A binder for this nucleotidyltransferase from Bacillota has to reconcile two kinds of chemistry. The site is mostly helical, with a nonpolar stretch that offers surface for burial and a border of charged and polar groups that need either water or a suitable partner. All structures and outcomes here come from computational prediction, and real binding may differ.

The target sequence: MKKFDNFCLALENLNDVYNYDEPYENVVLTGLVALYEICFEQSWKAMKEILEYSGFEESATGSPRQVLKTAYKAGLIKDEKVWIEALASRNNVAHAYNKAIALDIVKAVRDRYYGMFEELKKEVEKKWI

The starting binder, 63 residues long: SSPVIALLQRVIEGLEELLDDDEDDDGGGDDDDDDDEFNSRRLMRNMAQELREQAEAALREQQ

The two are predicted to dock like this:
Amino acid sequence: MKKFDNFCLALENLNDVYNYDEPYENVVLTGLVALYEICFEQSWKAMKEILEYSGFEESATGSPRQVLKTAYKAGLIKDEKVWIEALASRNNVAHAYNKAIALDIVKAVRDRYYGMFEELKKEVEKKWI
Amino acid sequence: SSPVIALLQRVIEGLEELLDDDEDDDGGGDDDDDDDEFNSRRLMRNMAQELREQAEAALREQQ
């Protein structure tokens, strides 16, 4: 599956978040936020691909939020709340020129979102492909 | 070269891959609440440009 392969690559790249610590150079902080946004975008596109392949009603050509809801109902993701928080963080990337916002995003990636993405990868590899 | 350059190269590669993969869904929705996808592509393209420039500047300073 092409989108899932792209997600796995994006997740490998996102692991780089653990190779840096505060204080961040500005360019590093910007890069880590970008890796997160890329990984999140690839993750929901991969979910959409998997759900469509599996015969779920996805007329949902629509929003990432709809894809996440369907993925939760289908059992592809287990914790809808963390994924909705991650979507909010992805939307907040537009404001990551603000250092405090960028730092909050990177901290959430290190503490919560990286593990969330890994769970999706493992679930897909184990049960859906 | 430096670890920062490697990070920026990974970001640029990821952005290019994501933008190359946007065949259908990017403009297909009729739902304005999902402007986030259009804004994300534009944001990512702008970030790639800025990161490329920062990587080049960092290389000049290492000389």

The binder has two helices joined by an aspartate-rich loop. Its first helix lays Leu7, Val11, Leu15 and Leu18 along the target from Tyr20 to Lys45, and its second runs alongside, from the target's Ala94 to Val27. Each variant is compared with the parent sequence, the best design up to that point.

## Variant 1: L7A, D25Y, D34S

With L7A, D25Y and D34S together, predicted binding is much weaker. No reliable pose emerges. In the parent, Leu7 rests on the target's Tyr20, Val28 and Leu35, while the two loop aspartates have no lasting contacts. Losing the leucine's nonpolar bulk is the likeliest cause, though it is not tested alone.

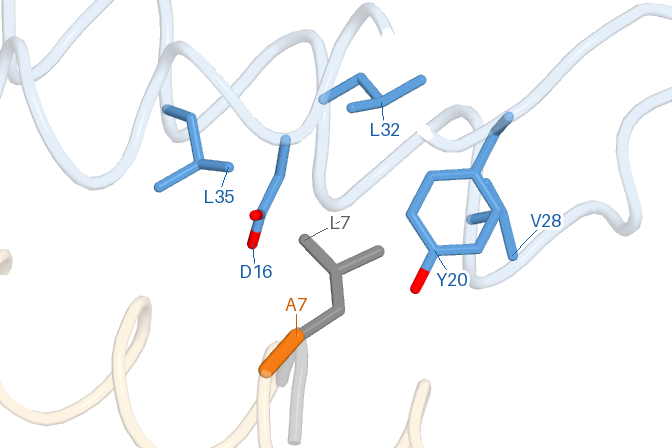
L7A, with the old side chain in gray, the new one in orange and target residues, including Tyr20, Val28 and Leu35, in blue. Throughout, dashed lines are the polar contacts of just the one model drawn; the text goes by what most predictions agree on, which may be fewer bonds.

## Variant 2: V11L

V11L sharply reduces predicted binding and leaves the binder's placement uncertain. Val11 sits against the target's Gly31, Ala34 and Leu35. Glycine and alanine let a helix approach closely, so a longer side chain may not fit.

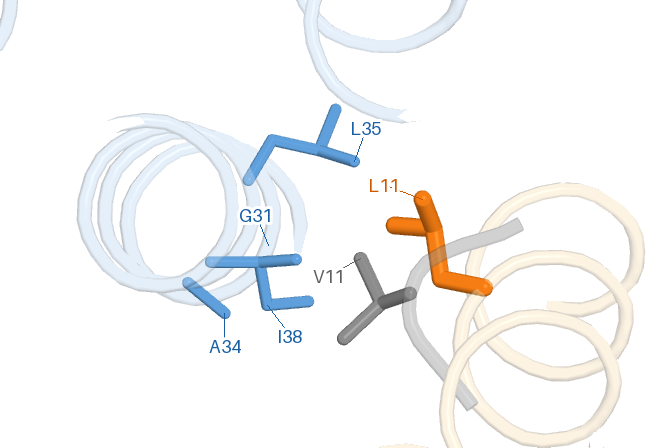
V11L beside the target's Gly31, Ala34, Leu35 and Ile38.

## Variant 3: R10L, L18R, E37I

Combining R10L, L18R and E37I makes predicted binding far weaker. The model settles on no dependable complex. The replacements remove Arg10's salt bridge to the target's Asp16, a possible repulsion between binder Glu37 and target Glu41, and Leu18's packing against the target's Glu41, Gln42 and Lys45. Their effects cannot be separated.

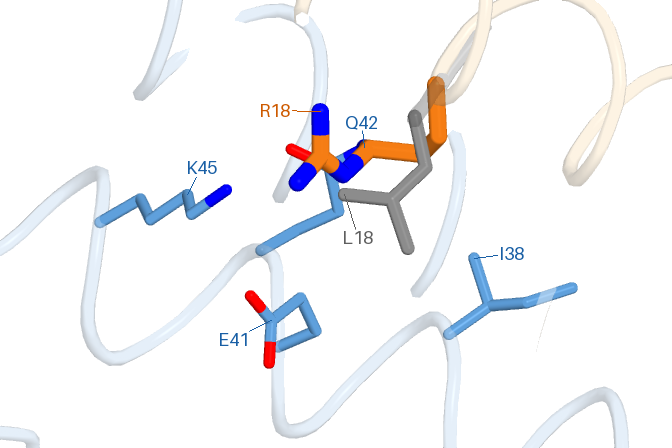
L18R near the target's Ile38, Glu41, Gln42 and Lys45.

## Variant 4: V11I, L18I, S40D

Predicted binding is reduced by V11I, L18I and S40D, again without a trustworthy pose. Isoleucine may crowd position 11, as leucine seems to. However, position 18 also changes shape, and Ser40's hydrogen bond to the target's Glu37 gives way to a potentially repulsive carboxylate.

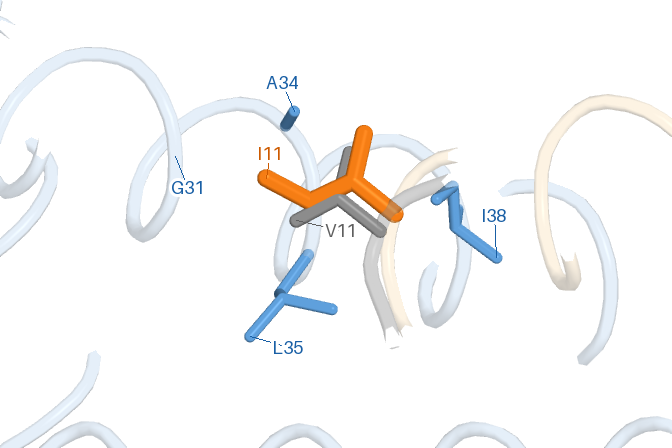
V11I beside the target's Gly31, Ala34, Leu35 and Ile38.

## Variant 5: L7Y

L7Y leaves predicted binding essentially unchanged. In a shifted pose, the tyrosine keeps the target's Tyr20 and Val28, trades Leu35 for Asp16, Gly31 and Leu32, and hydrogen-bonds to the backbone of Val28 and Leu32. The site evidently accommodates a ring, but the added contacts bring no net gain, and leucine stays.

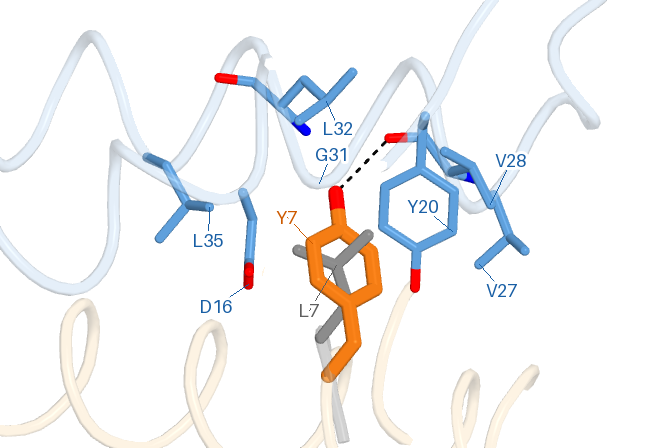
L7Y among the target's Asp16, Tyr20, Val28, Gly31, Leu32 and Leu35.

## Variant 6: Q54Y

Predicted binding is stronger with Q54Y. Both side chains, in the second helix, lie against the target's Val27, but an aromatic face probably covers its methyl groups better than an amide does. The pose also shifts, so the benefit may not be wholly local. Tyr54 joins the parent sequence.

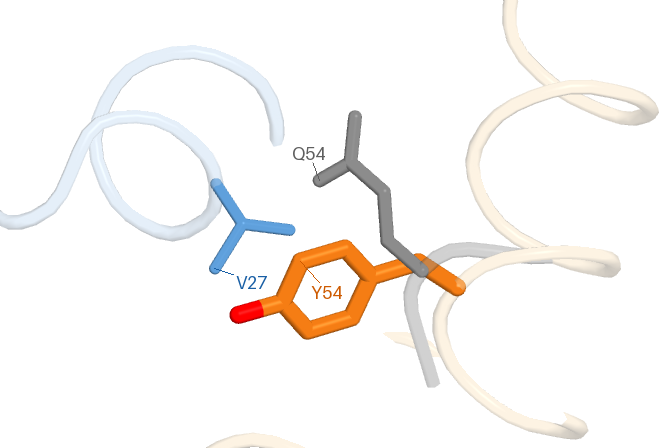
Q54Y next to the target's Val27.

## Variant 7: M44A

M44A weakens predicted binding. Met44, in the second helix, now only grazes the target's Glu37, and alanine has no persistent contact. The binder moves and gains interactions elsewhere, including a salt bridge from Asp22 to the target's Lys45. The contacts do not readily explain the decline.

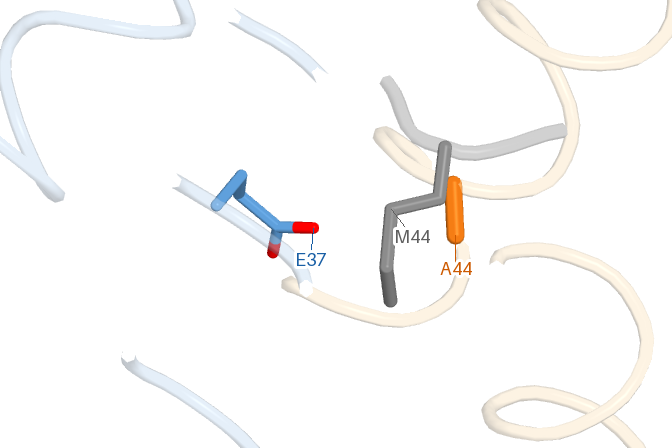
M44A near the target's Glu37.

## Variant 8: L43V

With L43V, predicted binding is improved. Leucine touches the target's Val93 and Ala94, whereas valine touches only Ala94. The shorter side chain may let the second helix seat better: Met47 now reaches the target's Val93, and Leu51 its Thr30. In the loop, Asp33 gains a salt bridge to the target's Arg65. Val43 is carried forward.

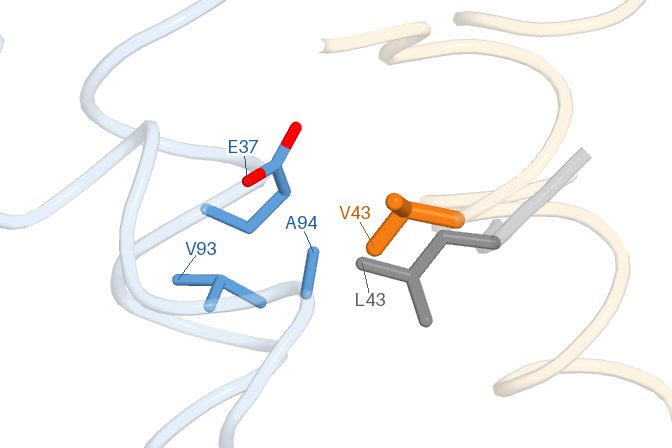
L43V with the target's Glu37, Val93 and Ala94.

## Variant 9: D21Q

Predicted binding is weaker after D21Q. At the end of the first helix, Asp21 forms a salt bridge with the target's Lys3, which neutral glutamine replaces with a hydrogen bond. The Asp33 salt bridge and some packing by the binder's Leu7 and Arg10 also disappear. In this pose, charge pairing appears preferable.

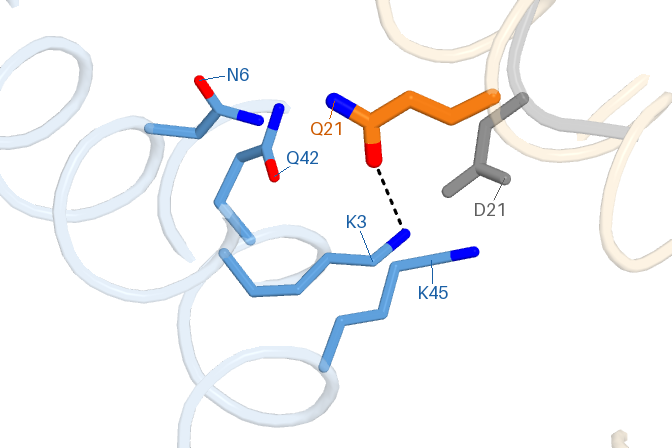
D21Q near the target's Lys3, Asn6, Gln42 and Lys45.

## Variant 10: E17L, D32N, M47S

Together, E17L, D32N and M47S reduce predicted binding. Position 17 only brushes the target, near Asn6 and Gln42, before and after, and position 32 stays unengaged. Met47's packing on the target's Ala34 and Val93 is lost, and serine finds no partner in the shifted pose. That loss may matter, but no replacement is isolated.

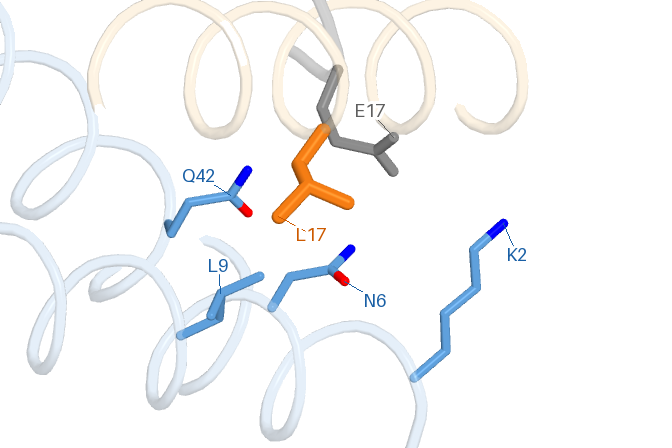
E17L near the target's Lys2, Asn6, Leu9 and Gln42.

## Variant 11: P3R, D21Q, M47S

The combination of P3R, D21Q and M47S gives stronger predicted binding. Where Pro3 hardly reaches the target's Tyr20, arginine lies against it and hydrogen-bonds to the backbone of Asn19. The pose shifts, and Gln21 leaves the target's Lys3 to hydrogen-bond with Gln42 and Lys45. Ser47 exchanges methionine's packing for a hydrogen bond to the target's Glu37, while Met44 gains contact with the target's Arg90.

D21Q and M47S both appeared in weaker variants, yet here they find different partners. Arg3 may favor this arrangement, although it is never tested alone. All three enter the parent sequence.

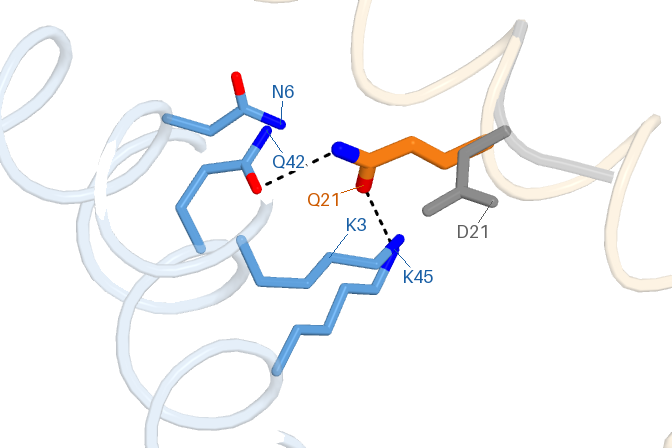
D21Q with the target's Lys3, Asn6, Gln42 and Lys45.

## Variant 12: D32N

D32N makes no appreciable difference to predicted binding. The loop aspartate has no regular partner, and asparagine merely skims the target's Thr61. This charge seems dispensable, but the replacement offers no advantage and is not kept.

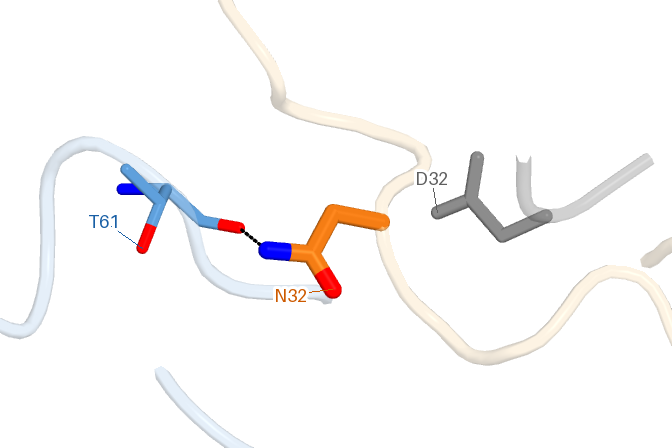
D32N near the target's Thr61, with the old binder laid onto the new pose.

## Variant 13: Y54I

Predicted binding is reduced by Y54I. Tyr54 now spans the target's Val27 and Thr30, whereas isoleucine makes only a glancing contact with Thr30. Since tyrosine also outperforms glutamine, the ring's reach and breadth probably count for more than hydrophobicity alone.

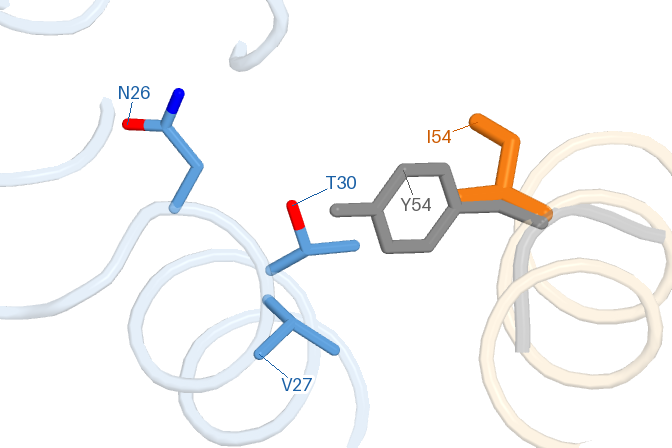
Y54I beside the target's Asn26, Val27 and Thr30.

## Variant 14: D31G, D32N, S40A

With D31G, D32N and S40A, predicted binding is much weaker. None of these loop positions holds a contact before or after. The pose shifts and Gln21 loses its hydrogen bond to the target's Lys45, but the contacts leave so large a change unexplained.

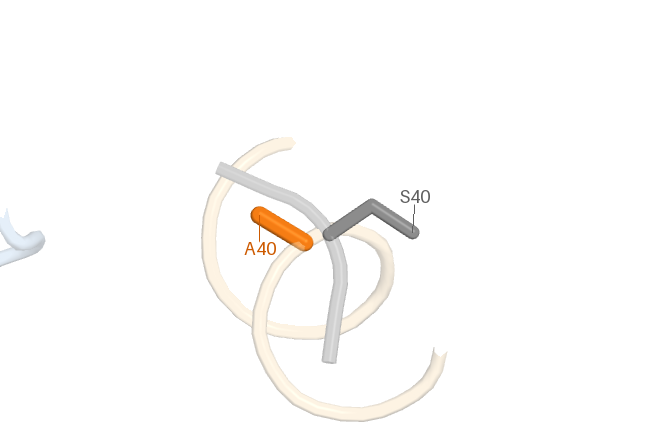
S40A, with no target residue close enough to be drawn.

## Variant 15: N39F

Predicted binding is about the same with N39F. In the loop, Asn39 rests on the target's Pro64, while phenylalanine finds no stable partner. Gln21's bond to the target's Lys45 is lost again, suggesting that neither interaction is decisive. The parent keeps asparagine.

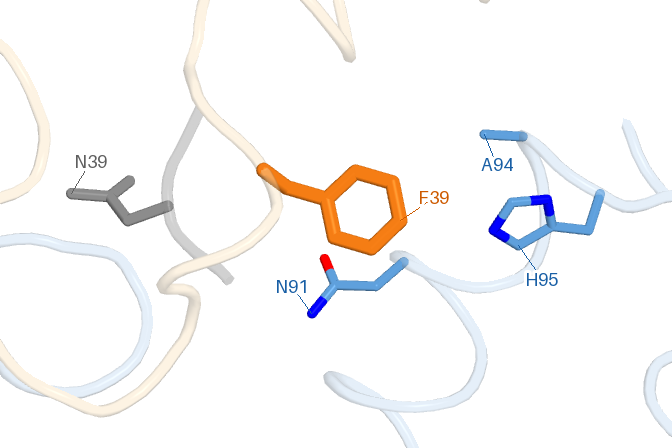
N39F near the target's Asn91, Ala94 and His95, with the old binder laid onto the new pose.

## Variant 16: D31G, N39F, E50A

D31G, N39F and E50A greatly weaken predicted binding. Of the three original residues, only Asn39 touches the target, and none of the new ones does. Elsewhere, Gln21, Met44 and Tyr54 lose the target's Lys45, Arg90 and Thr30, respectively.

This variant shares D31G with variant 14, and D32N and N39F are each neutral alone. Suspicion therefore falls on Gly31, perhaps through greater loop flexibility or lost charge, although S40A and E50A could also be responsible.

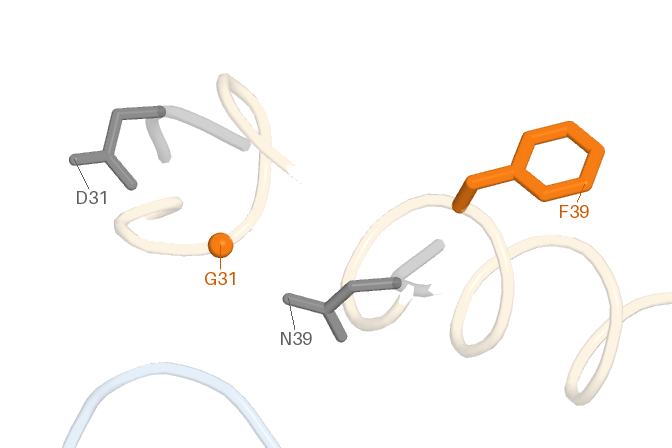
N39F and D31G, with the old binder laid onto the new pose and no target residue close enough to be drawn.

## Variant 17: V4I

V4I leaves predicted binding effectively unchanged. Near the start of the first helix, isoleucine keeps valine's contact with the target's Val27 and adds Val28. This edge position seems to accept extra bulk without rewarding it, and valine remains.

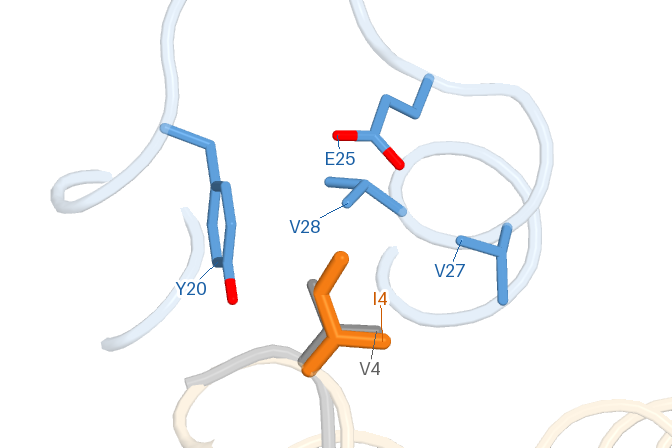
V4I near the target's Tyr20, Glu25, Val27 and Val28.

## Variant 18: L15T

Predicted binding is far weaker with L15T. Leu15 packs against the target's Ile38, which the shorter, polar threonine scarcely reaches. Threonine is also less favorable in a helix, so poorer burial and a less stable backbone may both contribute. The binder's Gln21 and Met44 lose contacts as well.

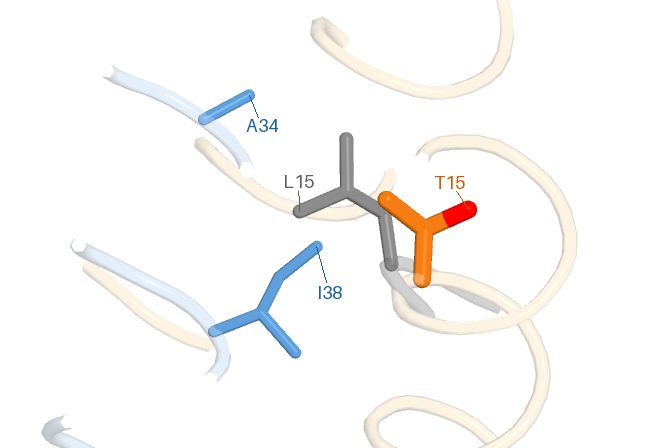
L15T beside the target's Ala34 and Ile38.

## What the site favors

The best design overall is variant 11, which carries P3R, D21Q, L43V, M47S and Q54Y. Its modelled interface is confident, and its predicted binding is much stronger than that of the starting binder.

Its sequence: SSRVIALLQRVIEGLEELLDQDEDDDGGGDDDDDDDEFNSRRVMRNSAQELREYAEAALREQQ

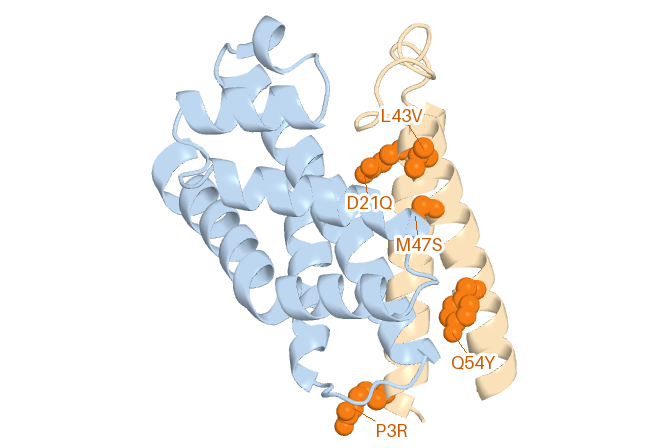
The final complex, with the target pale blue, the binder pale orange and side chains that differ from the start as orange spheres.

The predictions favor a closely fitted nonpolar face on the binder's first helix: leucine or tyrosine at 7 against the target's Tyr20 and Val28, compact valine at 11 over Gly31 and Ala34, and leucine at 15 on Ile38. Leu18 continues this face, though it is never varied alone. On the second helix, they favor tyrosine at 54 across the target's Val27 and Thr30, methionine over alanine at 44, and valine over leucine at 43, although that valine has no steady contact in the final pose.

At the polar border, the binder's Arg3, Gln21 and Ser47 are favored as a set, hydrogen-bonding to the target's Asn19 backbone, Gln42 and Lys45, and Glu37, respectively. The predictions argue against enlarging position 11, putting a small polar residue at 15, or giving up the ring at 54. They also counsel caution in changing several loop residues at once, even those that seem to touch nothing.